Design review of a nanobody against an Hsp20/alpha crystallin family protein

The target was an Hsp20/alpha crystallin family protein from Candidatus Lokiarchaeota.

Target sequence: MALVENEKSKAMQESKTKEEQDEVYYRVFPDMRRRINYEDKKIFIEVSLPGVKKENITLKVLPTWFHLIGRRGHMEYSANQAFGAEVVPEKTKAKYDNGLLEITAYIRDPMDDAKEISL

Starting nanobody, numbered sequentially along the chain: QVQLQESGGGLVQAGGSLRLSCAASGYTSSSWAYGWYRQAPGKEREFVAAITSGGGTDYADSVKGRFTISRDNAKNTVYLQMNSLKPEDTAVYYCAANTLGVNPKDYWGQGTQVTVSS

Backbone model:
């Protein structure tokens, strides 16, 4: 019996097992719907992420683009998508419930940066 | 049915420049948006640059001021001008296209290798 060998082997096995359990074998573009409300200057995006837990969703937002990852076991939903207009990243909201991610982005209004000049 | 073909990759010395091209063929639209991504060995694919149909652009912080994305809608081609190249820019560069509309989709090219030597 190699007790000392078992302790070292156990640590190596646990590390390998964790890495293999996190490996992604399948990448899929999720079902997605996009619409724009021009009067309210909002973009709505609905993303179907069946079986993905909220903590396994990563959403990153840029002024023109967003990146979405949702992982479920060895499957990864991945989207790298334009909004279709320039948005304000810090105003973007997301809600996730029952495998449906709802993103609300707000179209940037150049007049928001306008400066009124006194006469 | 849509195909994206990258070209212009190669070997270049640090400080040098390269221009990548991505030609889109098949059924395409001038309303689409395009992006460049890159993946170094052993790393996850990362965002480099994006351009909208209206000409708005975004860049990763690591490439701002050195890389420029542009598009030529008449040729259905997207470009990435890469200046002041560094060894850490070594990667396979991928072109991506986004259909816009009610049900958007991604299309990806096969990639082109860029190698920046010290």
């Amino acid at each position: 019996m190699a007790l000392v060998e078992n302790e070292k082997s156990k640590a190596m096995q646990e590390s390998k097992t964790k890495e293999e359990q996190d490996e992604v074998y399948y990448r899929v573009f999720p079902d997605m719907r996009r619409r724009i409300n021009y009067e309210d200057k909002k973009i709505f995006i609905e993303v179907s992420l069946p079986g993905v837990k909220k903590e396994n969703i990563t959403l990153k937002v840029l002024p023109t683009w967003f990146h979405l990852i949702g992982r479920r076991g060895h499957m990864e939903y991945s989207a790298n998508q334009a909004f279709g207009a320039e948005v304000v990243p810090e105003k973007t909201k997301a809600k996730y419930d029952n495998g449906l991610l709802e993103i609300t982005a707000y179209i940037r209004d150049p007049m928001d940066d306008a400066k009124e000049i006194s006469l | 049915q849509v195909q994206l073909q990258e070209s212009g990759g190669g070997l270049v010395q640090a400080g040098g420049s390269l221009r990548l091209s991505c030609a889109a063929s098949g059924y395409t639209s001038s309303s689409w948006a395009y992006g460049w991504y890159r993946q170094a060995p052993g790393k996850e694919r990362e965002f480099v640059a994006a351009i909208t149909s209206g000409g708005g652009t975004d860049y990763a912080d690591s490439v701002k001021g050195r890389f420029t994305i542009s598009r030529d809608n008449a040729k259905n081609t997207v470009y990435l001008q890469m200046n002041s190249l560094k060894p850490e820019d070594t990667a396979v560069y991928y072109c991506a296209a986004n259909t816009l509309g009610v049900n958007p989709k991604d299309y990806w090219g096969q990639g082109t290798q860029v190698t920046v030597s010290s």

All structures and binding outcomes described here were computed, not measured.

The first mutant, D58A, changed a CDR2 aspartate that lay against target L62, P63 and T64 and hydrogen-bonded to the side chain and backbone of T64. D58A was worth a look, because it was predicted to impair binding severely relative to the starting design, which remained the baseline. The mutant could not be placed reliably on the target, probably because alanine cannot supply those hydrogen bonds.

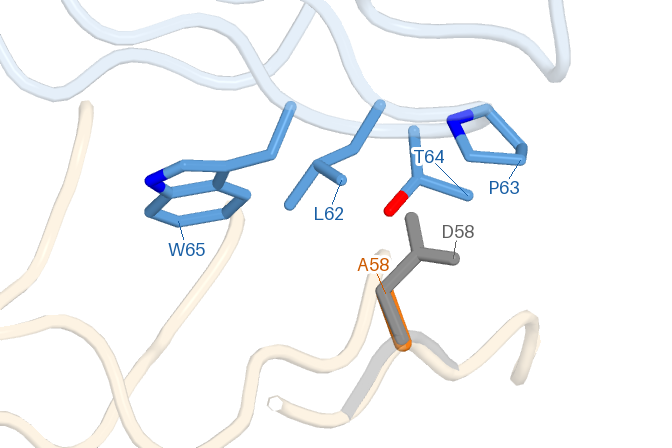
D58A overlaid on the baseline pose, with the old side chain gray, the new one orange and target L62, P63, T64 and W65 blue. Dashes in these pictures mark polar contacts in a single prediction; the text follows the consensus of the predictions, so the two can differ.

T52S+L100Y+G101S+D106A spanned CDR2 and CDR3. Binder T52 had touched target T64, L100 had rested on target R34, A82 and G84, G101 had grazed R34, and D106 had met target F29 and hydrogen-bonded to Q81. Against the baseline, the set was predicted to leave a far poorer binder. No dependable complex emerged, and the loss could not be assigned to any one change.

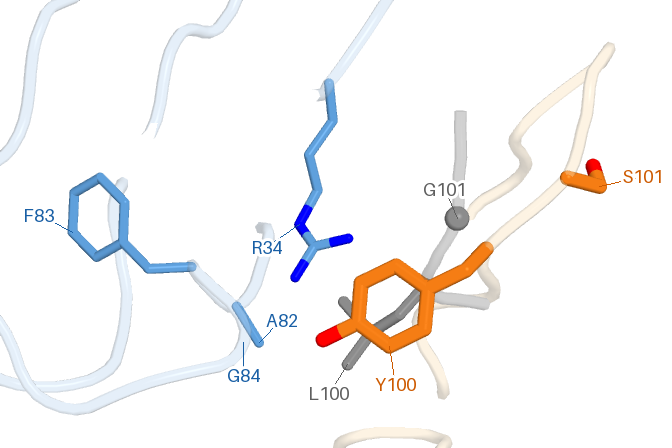
L100Y and G101S overlaid on the baseline pose, near target R34, A82 and G84.

G35V put a branched side chain on a CDR1 glycine that only brushed target W65. With G35V in place, the modelled binder appeared to fall far short of the baseline. It had no convincing binding position, which suggested that there was little room for a side chain beside the tryptophan.

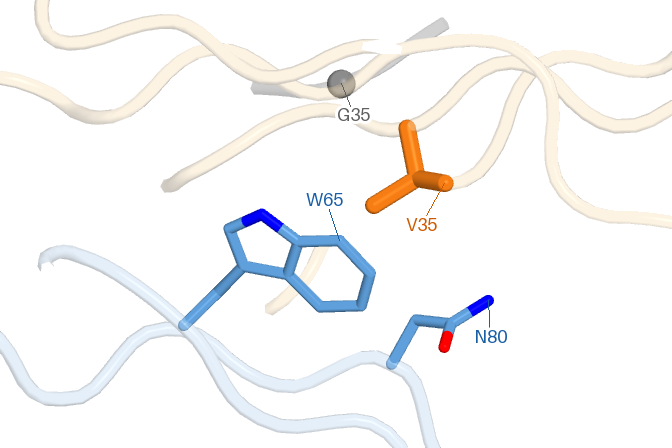
G35V beside target W65 and N80.

In Y34S+G56S+N98H+L100Y, the first two changes replaced residues that grazed target W65 and T64, respectively. In CDR3, N98 had lain against target W65 and Q81 and hydrogen-bonded to the backbone of N80 and A82, while binder L100 had covered target R34, A82 and G84. The combination was notable for a large predicted loss of binding. Its placement was uncertain. Disrupted N98 hydrogen bonds were a plausible cause, though not an isolated one.

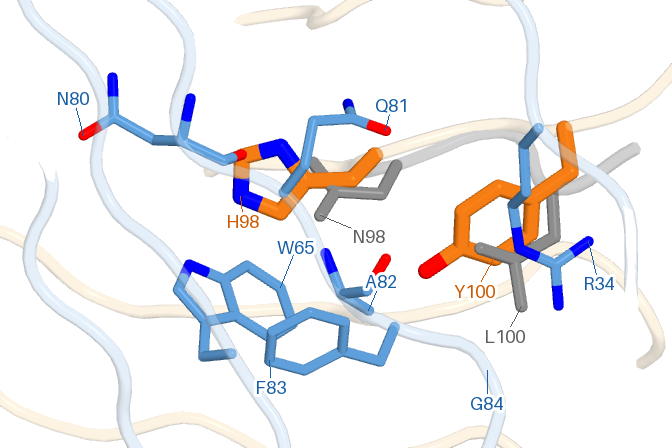
L100Y and N98H overlaid on the baseline pose, near target R34, W65, N80 and A82.

A33S added a hydroxyl to a CDR1 alanine resting on target W65. Against the baseline, A33S was predicted to leave a poorer binder. The serine still touched W65, so the cost may have come from burying a polar group where a methyl had suited the aromatic ring.

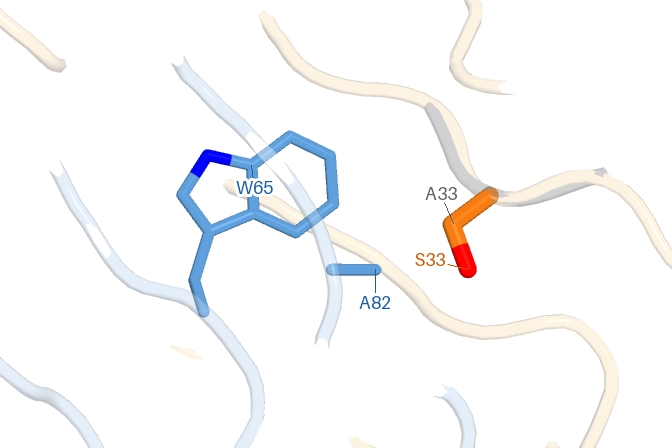
A33S beside target W65 and A82.

G35V+D106T paired the valine near target W65 with a change to the CDR3 aspartate that contacted target F29 and Q81. With both in place, the modelled binder appeared to underperform the baseline by a wide margin. No reliable complex was found. Since G35V had done the same alone, this said little about the threonine.

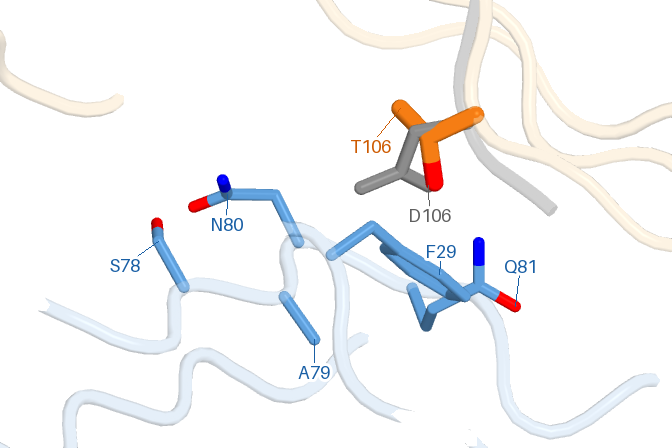
D106T overlaid on the baseline pose, near target F29, N80 and Q81.

D106E lengthened by one methylene the acidic side chain that touched target F29 and hydrogen-bonded to Q81. D106E deserved a look, because it was predicted to improve binding. The glutamate kept those contacts and also reached target N80, hydrogen-bonding to its side chain and backbone. The extra reach probably explained the gain, and this mutant became the baseline.

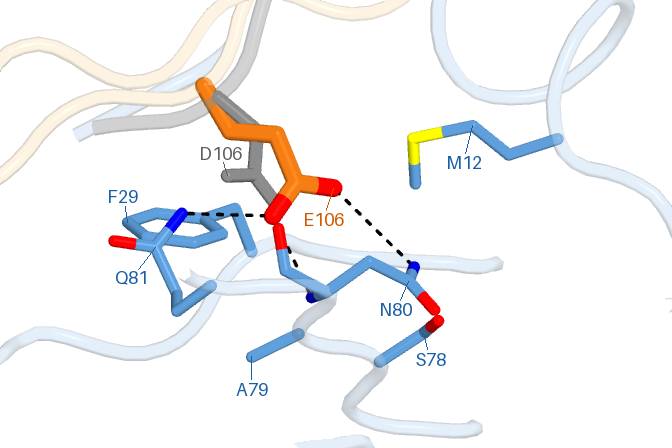
D106E near target F29, N80 and Q81, with the earlier binder overlaid on the new pose.

D58Y+L100Y+V102K+N103Q replaced the aspartate bonded to target T64 and three CDR3 residues. Binder L100 and V102 had made backbone hydrogen bonds to target R34, and N103 had bonded to the backbone of target M32. Against the baseline, the set was predicted to give a much weaker binder. It could not be positioned with confidence. Given D58A, losing the aspartate was a likely contributor, although the other changes could also have mattered.

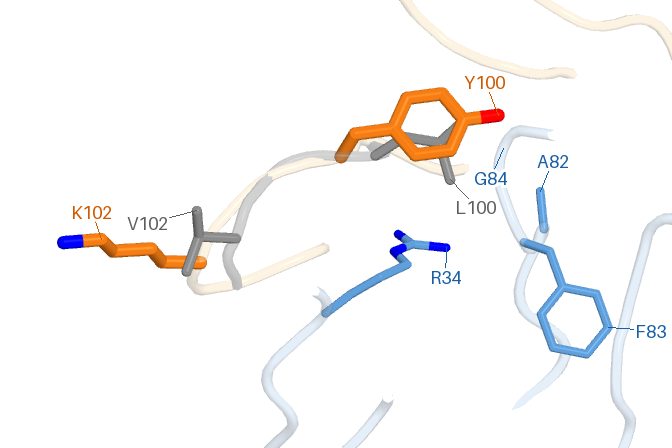
L100Y and V102K near target R34, A82 and G84.

Y107F removed the hydroxyl from a CDR3 tyrosine that had no lasting contact with the target. With Y107F in place, the modelled binder appeared roughly to match the baseline. Phenylalanine made no persistent contact either, consistent with a position outside the interface, and the change was not kept.

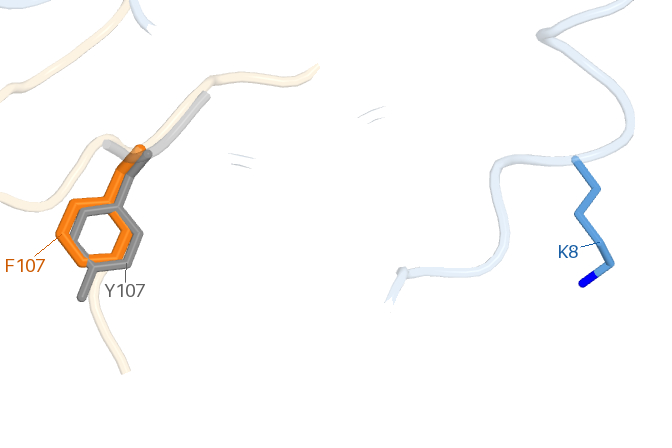
Y107F with target K8.

A33L+N103E enlarged the alanine on target W65 and put a charge in place of the asparagine bonded to the backbone of target M32. The pair was of interest because it was predicted to impair binding greatly. No trustworthy arrangement emerged. Leucine may have crowded W65, but its effect could not be separated from that of the glutamate.

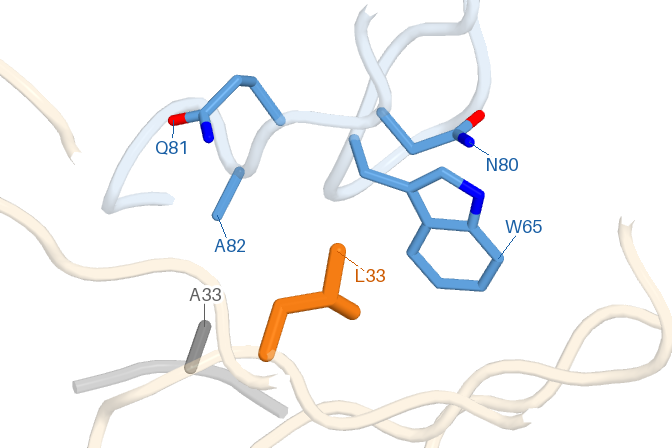
A33L near target W65, N80, Q81 and A82.

G35D+T52Q changed the glycine that brushed target W65 and the threonine that rested on target T64. Against the baseline, the pair was predicted to leave a far poorer binder, with no well-defined complex. An aspartate in a tight space would fit the crowding inferred from G35V, although the longer glutamine might have contributed.

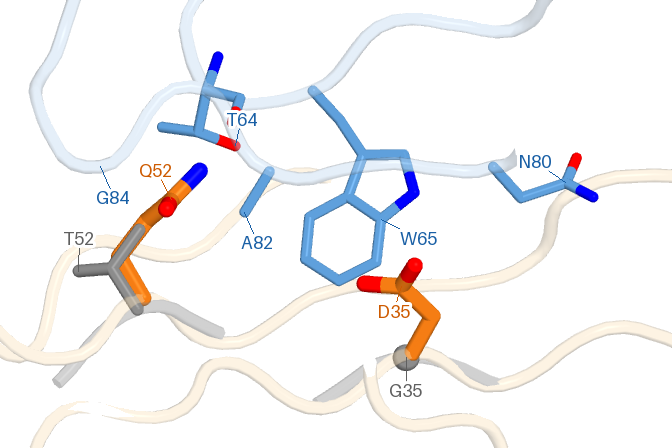
T52Q and G35D overlaid on the baseline pose, near target T64 and W65.

L100G+V102E+N103Y+P104M rewrote the middle of CDR3. Binder L100 had lain on target R34, A82 and G84, V102 had paired with the R34 backbone, N103 had bonded to the backbone of target M32, and P104 had rested on target M32, R33 and R34. With these changes in place, the modelled binder appeared to outbind the baseline, and all four were carried forward.

Binder M104 paired with the backbone of target M32 and extended its contacts to target I45, F66 and Q81. Binder E102 formed a salt bridge with target R33, Y103 leaned on the same arginine, and T99 and G101 gained backbone hydrogen bonds to target R34, which G100 only grazed. Replacing proline frees a backbone NH, and glycine adds flexibility, so the loop may have settled better along the target strand. No single change could be credited.

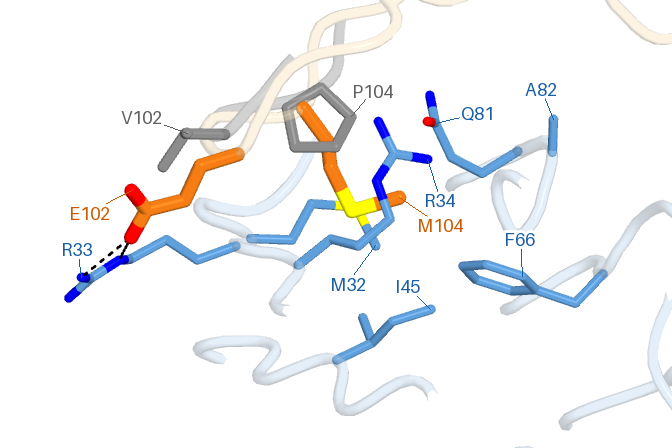
P104M and V102E among target M32, R33, R34, I45 and F66.

N98W+Y103N put a bulky ring in place of the asparagine bonded to the backbone of target N80 and A82, and reverted the tyrosine lying on target R33. The pair merited attention because it was predicted to weaken binding sharply. The mutant had no reliable placement. Earlier baselines had accommodated N103, so suspicion fell mainly on the tryptophan, which cannot reproduce the bonding of a small amide.

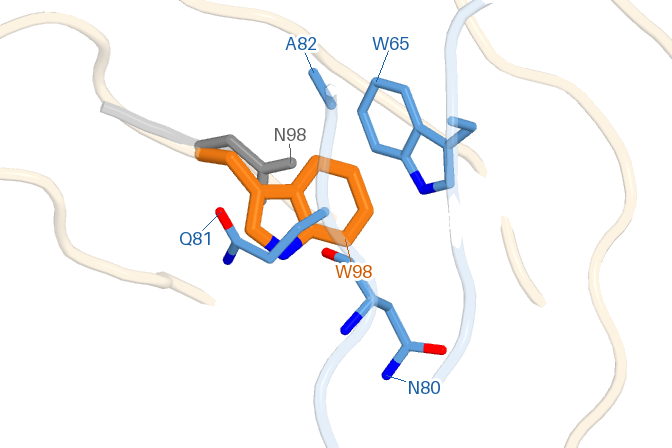
N98W overlaid on the baseline pose, near target W65, N80, Q81 and A82.

E106D shortened the glutamate that touched target F29 and hydrogen-bonded to N80 and Q81. Against the baseline, E106D was predicted to leave a poorer binder. The aspartate retained only the F29 contact. This mirrored D106E and supported the inference that reach mattered here, even in the remodelled loop.

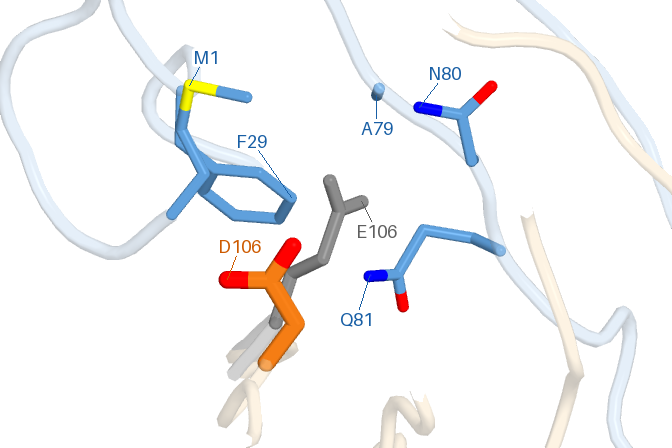
E106D near target F29, N80 and Q81.

Y103M exchanged the ring lying on target R33 for a flexible side chain. With Y103M in place, the modelled binder appeared about level with the baseline, and tyrosine was retained. Methionine only skimmed target M32 and R33, and binder E102 lost its packing and salt bridge with R33. The contacts did not explain the even result, unless those interactions with R33 were worth little.

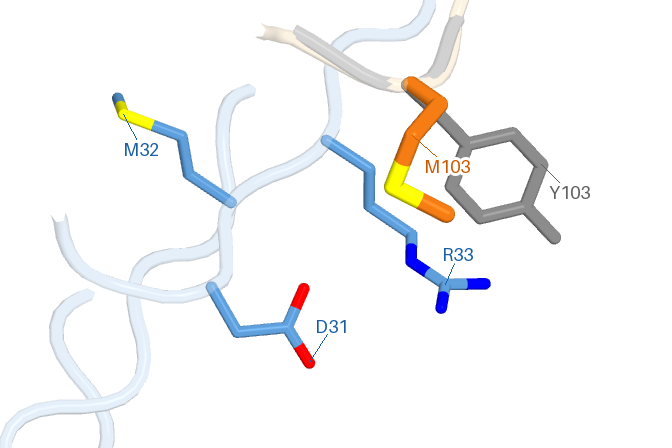
Y103M beside target D31, M32 and R33.

Y34V+K105D shrank a CDR1 residue that grazed target W65 and reversed the charge of a CDR3 residue whose backbone bonded to target Q81. The pair was worth a look, because it was predicted to improve binding, and it became the baseline. Both positions kept their contacts. Binder E106 gained contact with target A79, while N98 stopped packing against target W65 and E102 against target R33. These shifts offered no clear explanation, and neither change was tested alone.

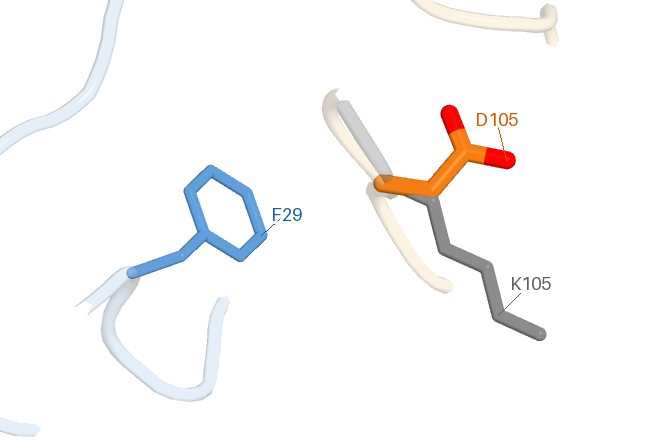
K105D with target F29.

V34L+G56P+N98E+Y103W involved all three CDRs. Binder V34 and G56 had brushed target W65 and T64, respectively, N98 had bonded to the backbone of target N80 and A82, and Y103 had rested on target R33. Against the baseline, the set was predicted to give a far weaker binder. No credible complex was obtained. As with the other N98 replacements, loss of the amide was a possible cause, confounded by the accompanying changes.

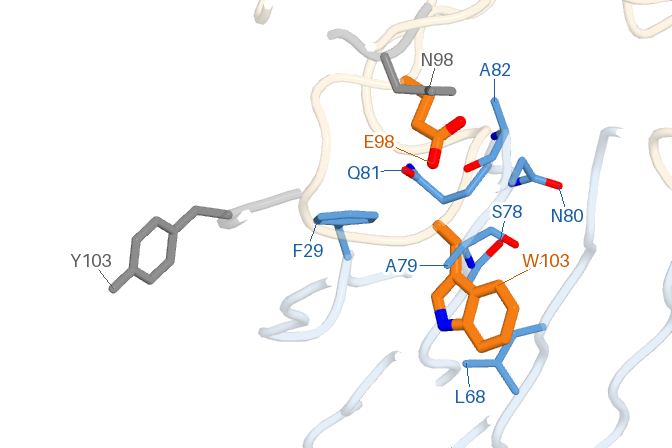
N98E and Y103W overlaid on the baseline pose, with target F29, N80, Q81 and A82.

D58Q+E102G removed two carboxylates, one hydrogen-bonded to target T64 and the other paired with target R33. With both changes in place, the modelled binder appeared to underperform the baseline. Binder Q58 still touched target L62 and P63 but lost T64, while G102 kept the backbone bond to target R34 without the salt bridge. Because Y103M had shed that bridge at no evident cost, the lost T64 bonds seemed the likelier cause.

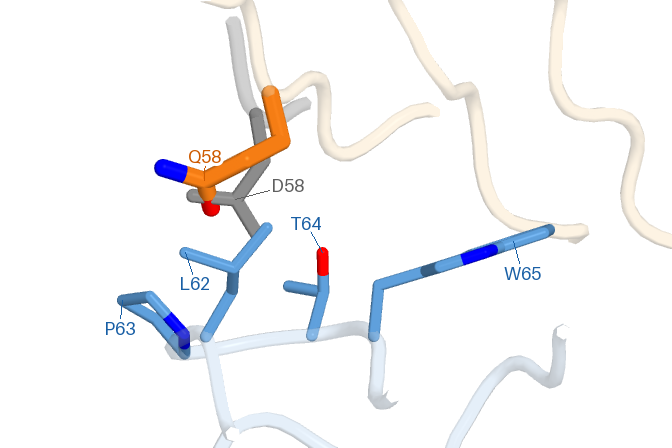
D58Q beside target L62, P63, T64 and W65.

T57E placed a charge at a CDR2 position that only grazed target T64. T57E was of note because it was predicted to leave binding essentially unchanged, and it was not kept. The glutamate remained marginal to the interface, which probably explained the tolerance, although binder F47 picked up a contact with target W65.

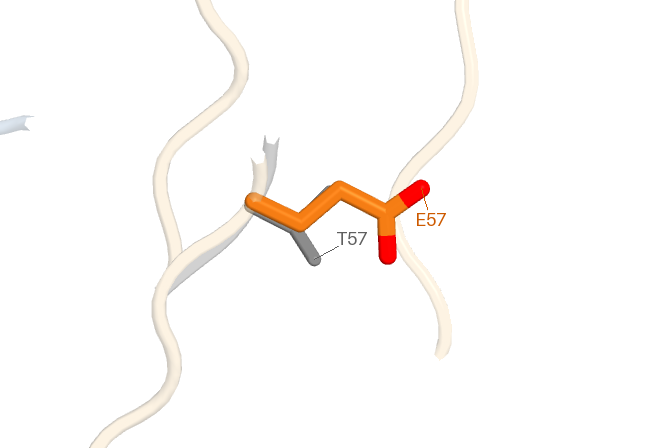
T57E, with no target residue close enough to be drawn.

The best design overall was the baseline reached with Y34V+K105D. It carried Y34V+L100G+V102E+N103Y+P104M+K105D+D106E, had a confidently modelled interface, and was predicted to bind far better than the starting nanobody.

Final sequence: QVQLQESGGGLVQAGGSLRLSCAASGYTSSSWAVGWYRQAPGKEREFVAAITSGGGTDYADSVKGRFTISRDNAKNTVYLQMNSLKPEDTAVYYCAANTGGEYMDEYWGQGTQVTVSS

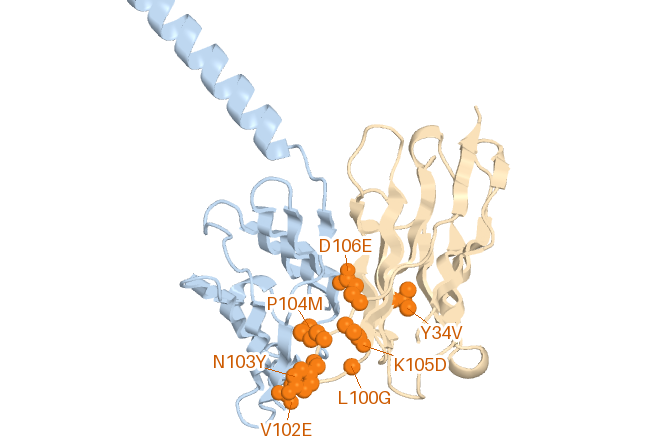
The whole final complex, with the target pale blue, the binder pale orange and the side chains that differ from the start as orange spheres.

Taken together, the predictions favored a CDR3 that hydrogen-bonded to two target stretches, M32 to R34 and N80 to A82. The clearest preference was for glutamate over aspartate at binder position 106, long enough to reach target N80 as well as Q81. The run of G100, E102, Y103 and M104 was favored as a group, with methionine offering a free backbone NH and a long hydrophobic side chain toward target I45 and F66. Binder V34 and D105 were likewise favored as a pair. The small amide of N98 looked worth keeping, although it was never changed alone.

Around target T64 and W65, the predictions favored a hydrogen-bonding aspartate at binder position 58, a small nonpolar alanine at 33 and glycine at 35. The framework also contributed contacts that were never varied: binder Y37 with target W65, H67 and N80, F47 with target L62 and H67, W108 with target N80, and E44 in a salt bridge with target R71. Binder R45 lay near the like charge of target R27, with untested effect.

Binder positions 57, 103 and 107 each tolerated a single change without predicted gain. What the predictions disfavored was added bulk or polarity at binder positions 33 and 35, loss of the aspartate at 58, a shorter acid at 106, and every combination that replaced N98 or put tyrosine at 100.